# Designing a nanobody against a Bacillaceae CRISPR-associated protein

The target is a CRISPR-associated protein from Bacillaceae.

Target sequence: MKMFVILSHKLSEIQIQEINQRFKIDDIVYLPDSLQKIWSNIPASGEWQEDFLREIKNWLSKQLKKGDKLIVQGEFGATFCLVQWLKKRGYVVYYATTERKVIEEQLKDGTIRTNRIFQHVNFREYPAG

Starting nanobody, numbered sequentially along the chain: EVQLLESGGGEVQPGGSLRLSCAASGFTSGDLAESWYRQAPGKQREWVSYIDQGDFLDYAESVKGRFTISRDNAKNTLYLQMSSLRAEDTAVYYCAKTQLVPWPDGSRRIRLVWGQGTLVTVKP

Predicted structure:
Amino acid sequence: MKMFVILSHKLSEIQIQEINQRFKIDDIVYLPDSLQKIWSNIPASGEWQEDFLREIKNWLSKQLKKGDKLIVQGEFGATFCLVQWLKKRGYVVYYATTERKVIEEQLKDGTIRTNRIFQHVNFREYPAG
Amino acid sequence: EVQLLESGGGEVQPGGSLRLSCAASGFTSGDLAESWYRQAPGKQREWVSYIDQGDFLDYAESVKGRFTISRDNAKNTLYLQMSSLRAEDTAVYYCAKTQLVPWPDGSRRIRLVWGQGTLVTVKP
């Protein structure tokens, strides 16, 4: 059983731990570099083109087996299209939830700096809609 | 191919301290994070701490304030300084490296490389 990861960034250690421990999945698979570039660089200009995701869909069709799971997040239109396509084919697809956390940092001069970060909470299944 | 070897385990009284070391040998590529895990008898292996490539780190709640992770990149060695040890800290401690490695099908995959473990016993 594999977890396919289609994100604009790399998983954090905490996210990897959730995949391993909650889902009991050790095989975590990223896109090949050429396809990762496509996912990370969906054109911002012009209309949506049906072929934007063609190579990604083709690769996934060859690699996915029954029971494999996916994490999909990126450009909103690409994410919507890919998740819809995967759910129609019977795959479970997740996204990462985060929450804002305020942390304090003592700098070398003794001052306190407050930072706002988004911290991973868990992976949540995309709803059927 | 990286190999990991833990050392520094032993017996200690409650409230005592130990420092674990994890020496890495071999060439590494695509390293994402280094971690400590532990496994008490009859229990599942649990995460203890990690440090990533950007020196961000975190700890399991059960060890916050008592354990400190650090690394020496010049020596390729990961450390876990344990203090205020309790009986529930008794376990085999493992270090691990999280790597992103290329695969023959063109994909990139996460791999965890594990050491053999070092036993820590906190006497009653």

All structures and binding outcomes here are model predictions, and experiments might show something different.

## Round 1: S107T

Binder S107, in CDR3, rests against target W59. With threonine there, the design ranks worse than the start. No reliable binding pose emerges, so it is only a guess that the added methyl group crowds the loop.

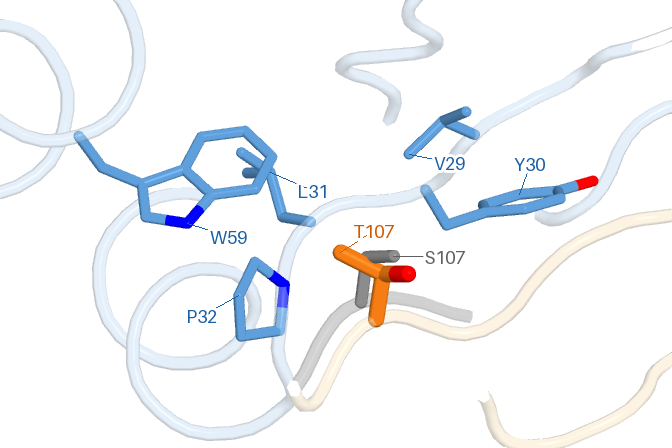
S107T near target P32 and W59, with the old side chain gray, the new one orange and target residues blue. Here and below, any dashes link polar atoms that lie close in one sampled model; the text goes by what most predictions agree on, which may be fewer bonds.

## Round 2: L112N

Binder L112, in CDR3, grazes target I16 and N20. Asparagine leaves the ranking essentially unchanged, and the start remains the running best. N112 only brushes target N20, suggesting that this side chain contributes little here. Binder S35 and T98 lose their hydrogen bonds to target E13 at no evident cost.

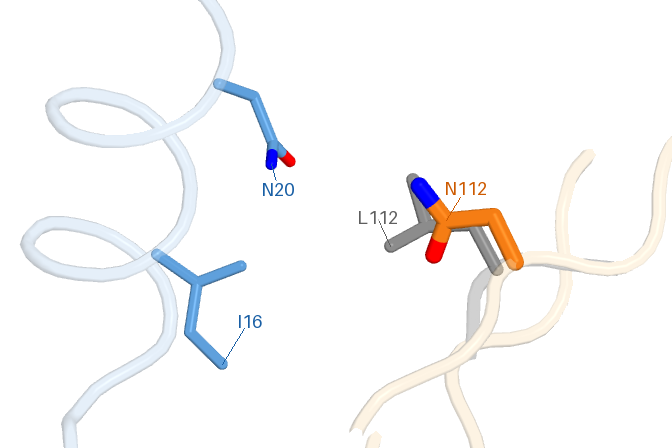
L112N beside target I16 and N20.

## Round 3: S107W

Tryptophan replaces binder S107, the small CDR3 residue lying against target W59. The modelled interaction gets far weaker. The binder cannot be placed with confidence, perhaps because the loop has no room for an indole ring.

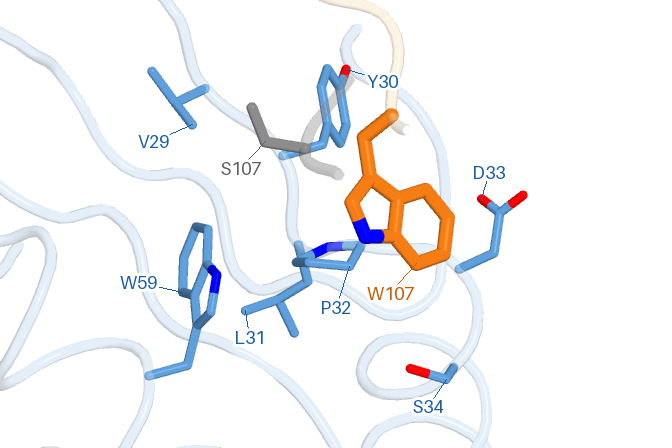
S107W, laid onto the earlier design's pose, near target P32 and W59.

## Round 4: R109Y

Binder R109, in CDR3, leans on target V29. The tyrosine variant ranks worse. Its pose is uncertain, so contacts cannot explain the loss.

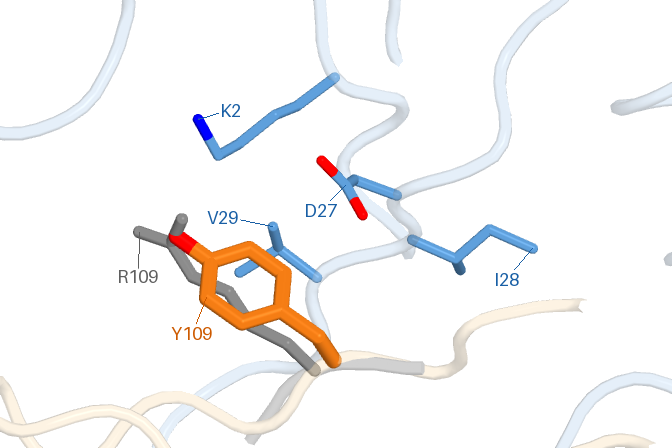
R109Y near target D27 and V29.

## Round 5: G106F

Binder G106, in CDR3, makes only glancing contact with target P32 and D33. Phenylalanine makes the modelled interaction far weaker, and no dependable pose results. The loop may need glycine's backbone freedom or its lack of bulk.

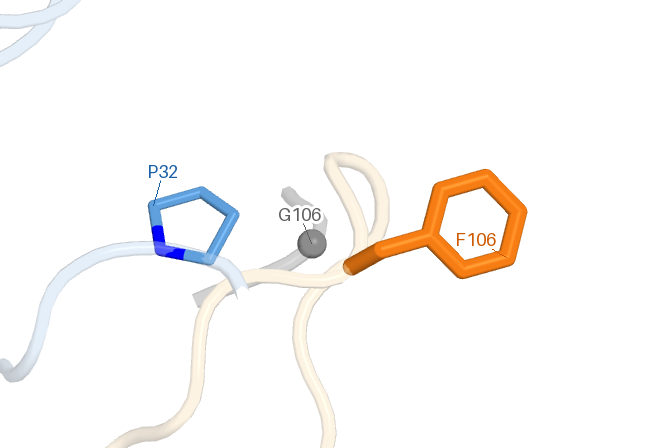
G106F beside target P32.

## Round 6: Q53S

Binder Q53, in CDR2, has no lasting contact with the target. With serine the design ranks better and becomes the running best.

S53 hydrogen-bonds to target E13 through both backbone and side chain, and the pose shifts. Binder W47 moves from target Q17 to Q21, while binder Y50 settles against Q17. Binder A33 and S35 lose their hold on target E13, and binder D52 comes close to its like charge. The short serine probably lets backbone and hydroxyl reach the carboxylate together, outweighing that repulsion.

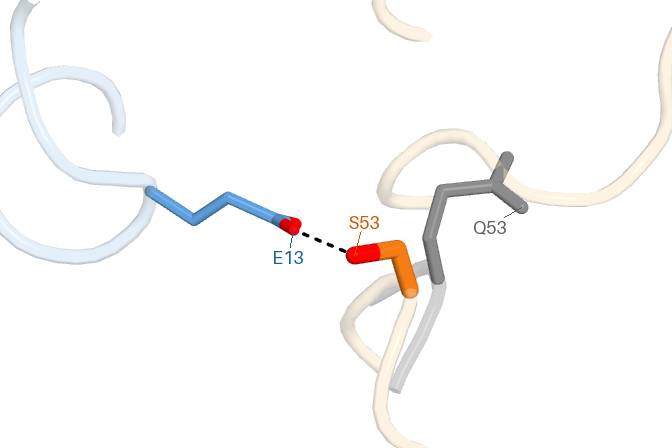
Q53S beside target E13, with the old binder laid onto the new pose.

## Round 7: I110F

Binder I110, in CDR3, nestles among target I16, I28 and Y30 and pairs its backbone with that of I28. Replacing it with phenylalanine ranks far worse, leaving no trustworthy pose. The ring is probably too large for this hydrophobic patch and may pry the backbones apart.

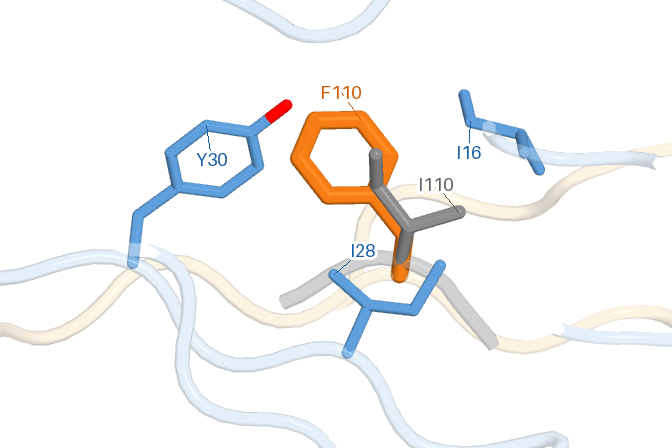
I110F among target I16, I28 and Y30.

## Round 8: S53K

Lysine replaces binder S53, whose backbone and hydroxyl bond to target E13. The modelled interaction gets weaker. Despite its complementary charge, K53 finds no steady partner, and binder W47 and Y50 return to target Q17 and E13, respectively. Hydrogen-bond geometry seems to matter more here than charge.

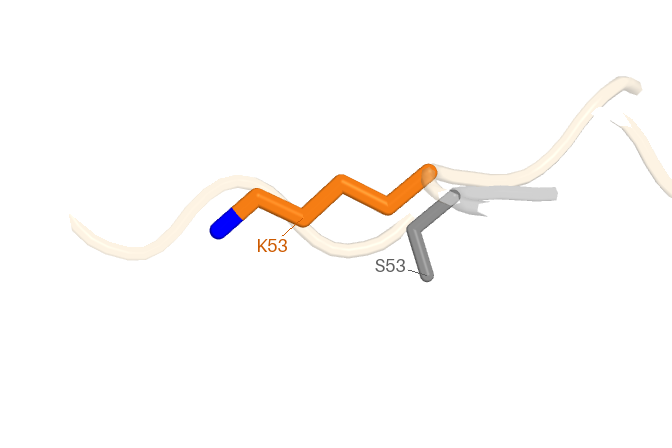
S53K, with the old binder laid onto the new pose.

## Round 9: R109H

Histidine replaces binder R109, which lies against target V29. The modelled interaction gets stronger, and R109H joins Q53S in the running best.

H109 keeps the V29 contact and also touches and hydrogen-bonds to target D27. Elsewhere, binder D105 gains a hydrogen bond to target W59, and binder R111 meets target D27. The compact polar ring may reach D27 at a distance that suits neither arginine nor tyrosine.

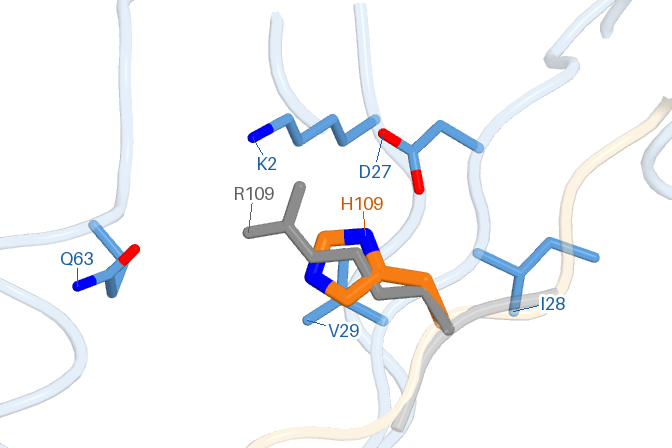
R109H near target D27 and V29.

## Round 10: R111K

Binder R111, in CDR3, rests on target D27. With lysine the design ranks worse, and arginine stays. K111 keeps the contact and adds a salt bridge to D27, but binder framework residue W114 loses its packing against target D26. That loss may outweigh the new charge pair.

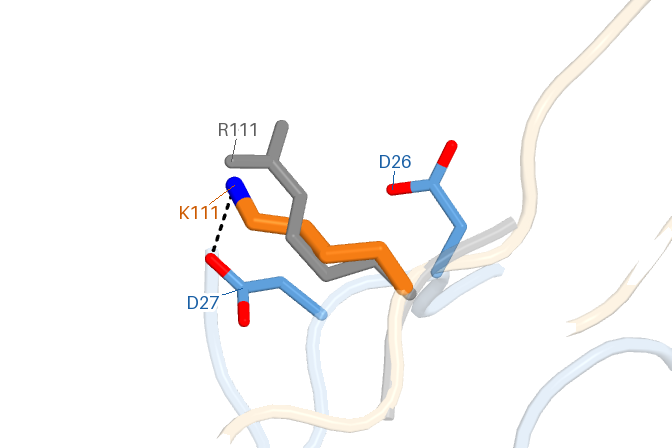
R111K beside target D26 and D27.

## Round 11: R108L

In the running best, binder R108 of CDR3 holds target Y30 through a hydrogen bond between backbones. The leucine variant ranks better and is carried forward. L108 preserves that bond and also packs against Y30, so the gain plausibly comes from laying a nonpolar side chain against the aromatic residue.

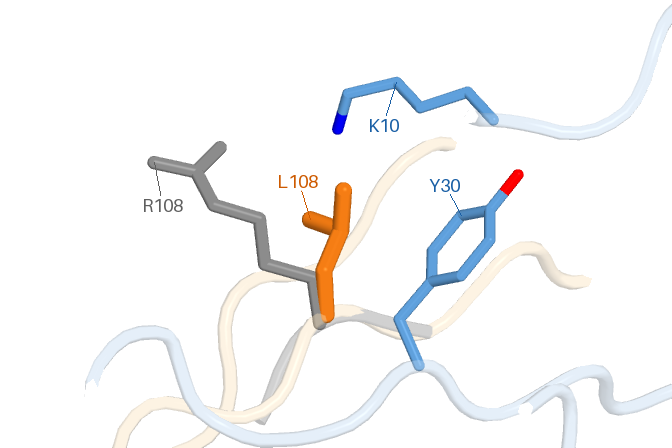
R108L near target K10 and Y30.

## Round 12: S53L

Leucine takes the place of binder S53, the CDR2 hydrogen-bond partner of target E13. The result ranks far worse. L53 makes no stable contact, binder W47 and Y50 slip back to target Q17 and E13, and binder T98 meets target I16. Without the serine's bonds, the shifted pose apparently does not hold.

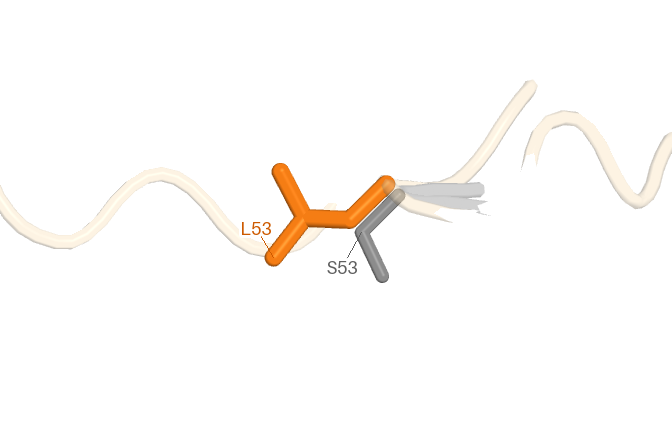
S53L, with the old binder superimposed on the new pose.

## Round 13: S53T

Threonine adds a methyl group to binder S53 while retaining a hydroxyl like the one bonded to target E13. The modelled interaction gets far weaker. T53 loses the hydrogen bonds, and binder A33, W47 and Y50 resume contacts seen at the start. A hydroxyl alone seems insufficient, possibly because the branch obstructs a close approach.

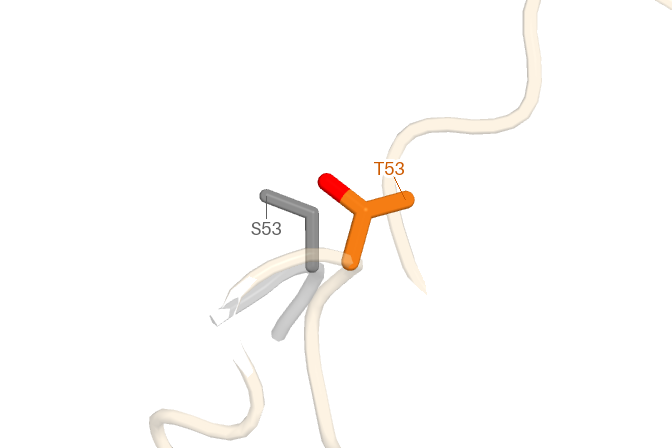
S53T, with the old binder laid onto the new pose.

## Round 14: Y50N

Binder Y50, in CDR2, lies against target Q17. With asparagine the design ranks far worse. N50 only skims target E13 and Q17, and is probably too small to cover the helix as the ring does.

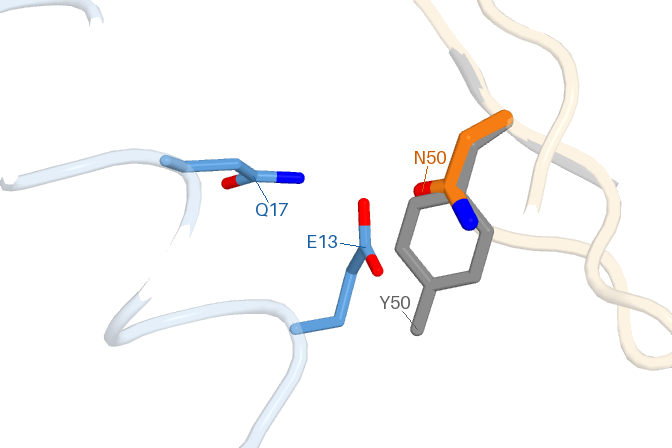
Y50N near target E13 and Q17, with the old binder laid onto the new pose.

## Round 15: S107L

Binder S107 now sits against target P32. Leucine makes the modelled interaction far weaker, and the pose is unresolved. Together with threonine and tryptophan, this suggests that the position tolerates little beyond serine's size.

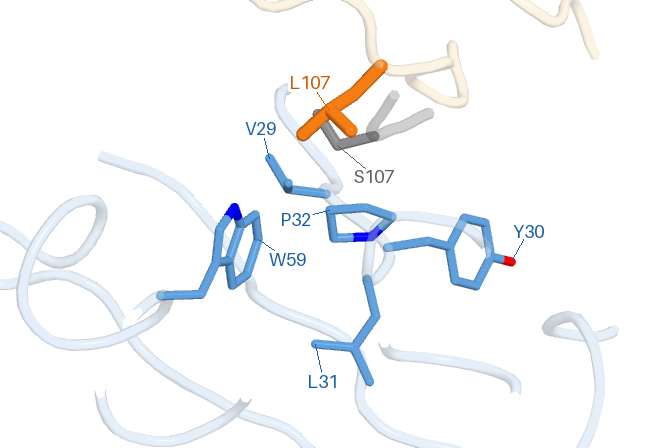
S107L near target P32 and W59.

## Round 16: D52I/L112F

Binder D52, in CDR2, touches the like-charged target E13. Binder L112, in CDR3, now contacts target N20 and D26 and pairs its backbone with that of D26. With isoleucine and phenylalanine in their respective places, the design ranks worse, and neither is kept.

I52 still touches target E13, without the repulsion, and F112 adds target I16 to leucine's contacts. However, binder S53 loses its hydrogen bonds to E13. That may explain the decline, though the effects of the two replacements cannot be separated.

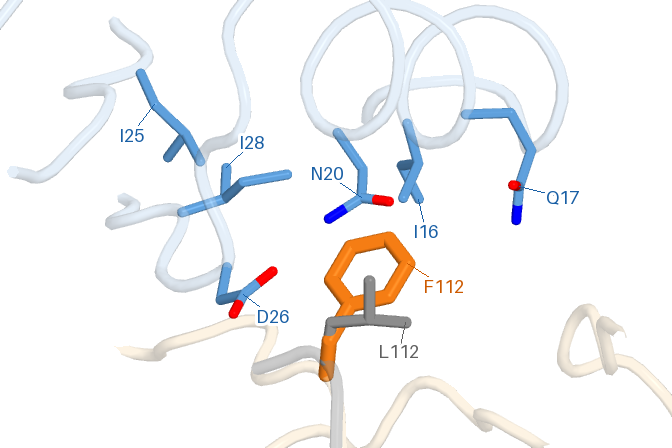
L112F near target I16, N20 and D26.

## Round 17: A33L/R111K

Binder A33, in CDR1, scarcely reaches target E13 and Q17, while binder R111 rests on target D27. With leucine and lysine in their respective places, the modelled interaction gets stronger, and both enter the running best.

L33 packs against target I16 and Q17, K111 adds a salt bridge to target D27, and binder W47 regains target Q17. Leucine plausibly fills a gap beside the helix. R111K alone ranks worse in round 10, but that background differs and A33L is never tested alone, so the credit belongs to the pair.

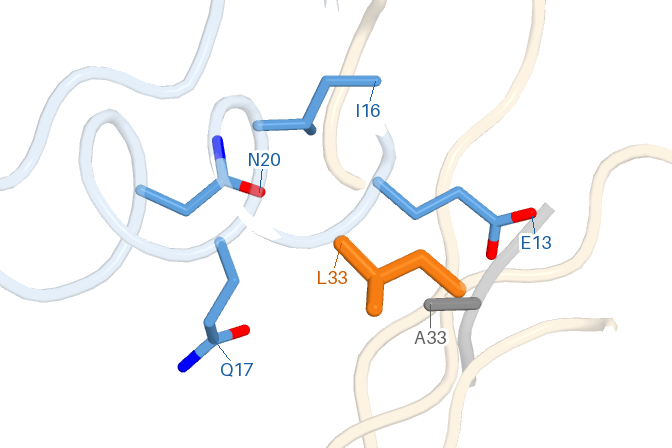
A33L near target I16 and Q17.

## The final design

The overall best carries A33L/Q53S/R108L/R109H/R111K. It ranks far better than the start, and its interface is predicted with confidence.

Final sequence: EVQLLESGGGEVQPGGSLRLSCAASGFTSGDLLESWYRQAPGKQREWVSYIDSGDFLDYAESVKGRFTISRDNAKNTLYLQMSSLRAEDTAVYYCAKTQLVPWPDGSLHIKLVWGQGTLVTVKP

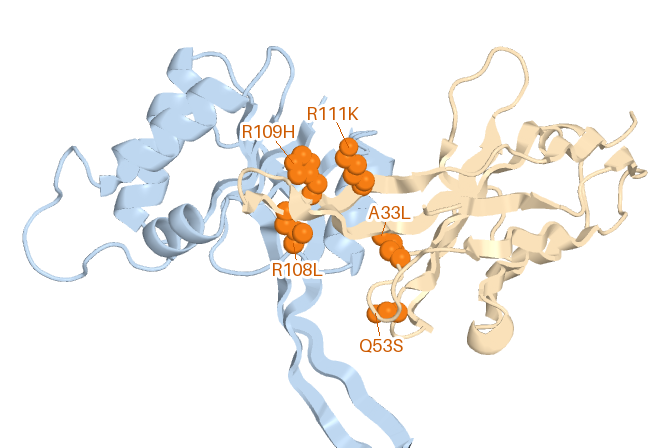
The whole final complex, with the target pale blue, the binder pale orange and the side chains that differ from the start as orange spheres.

## What this target wants from a binder

The predictions favor a CDR3 that runs along the target's strand and adjoining loop, with binder positions 108, 110 and 112 making backbone hydrogen bonds to target Y30, I28 and D26. Aliphatic side chains suit these positions, particularly leucine at 108 and isoleucine at 110. Between them, binder H109 hydrogen-bonds to target D27 and binder K111 pairs with its charge, although lysine is favored only in the design that also has L33. Binder D105 and W114 flank this stretch with hydrogen bonds to target W59 and D26.

Against the target's helix, the predictions favor serine at binder position 53 to hold target E13. Larger nonpolar or aromatic side chains, binder L33, W47 and Y50, cover target I16, Q17 and Q21.

They disfavor added bulk at binder positions 106, 107 and 110, tyrosine at 109, asparagine at 50, and every tested alternative to serine at 53. Improving a charge pairing is not predicted to help when it costs existing packing or hydrogen bonds.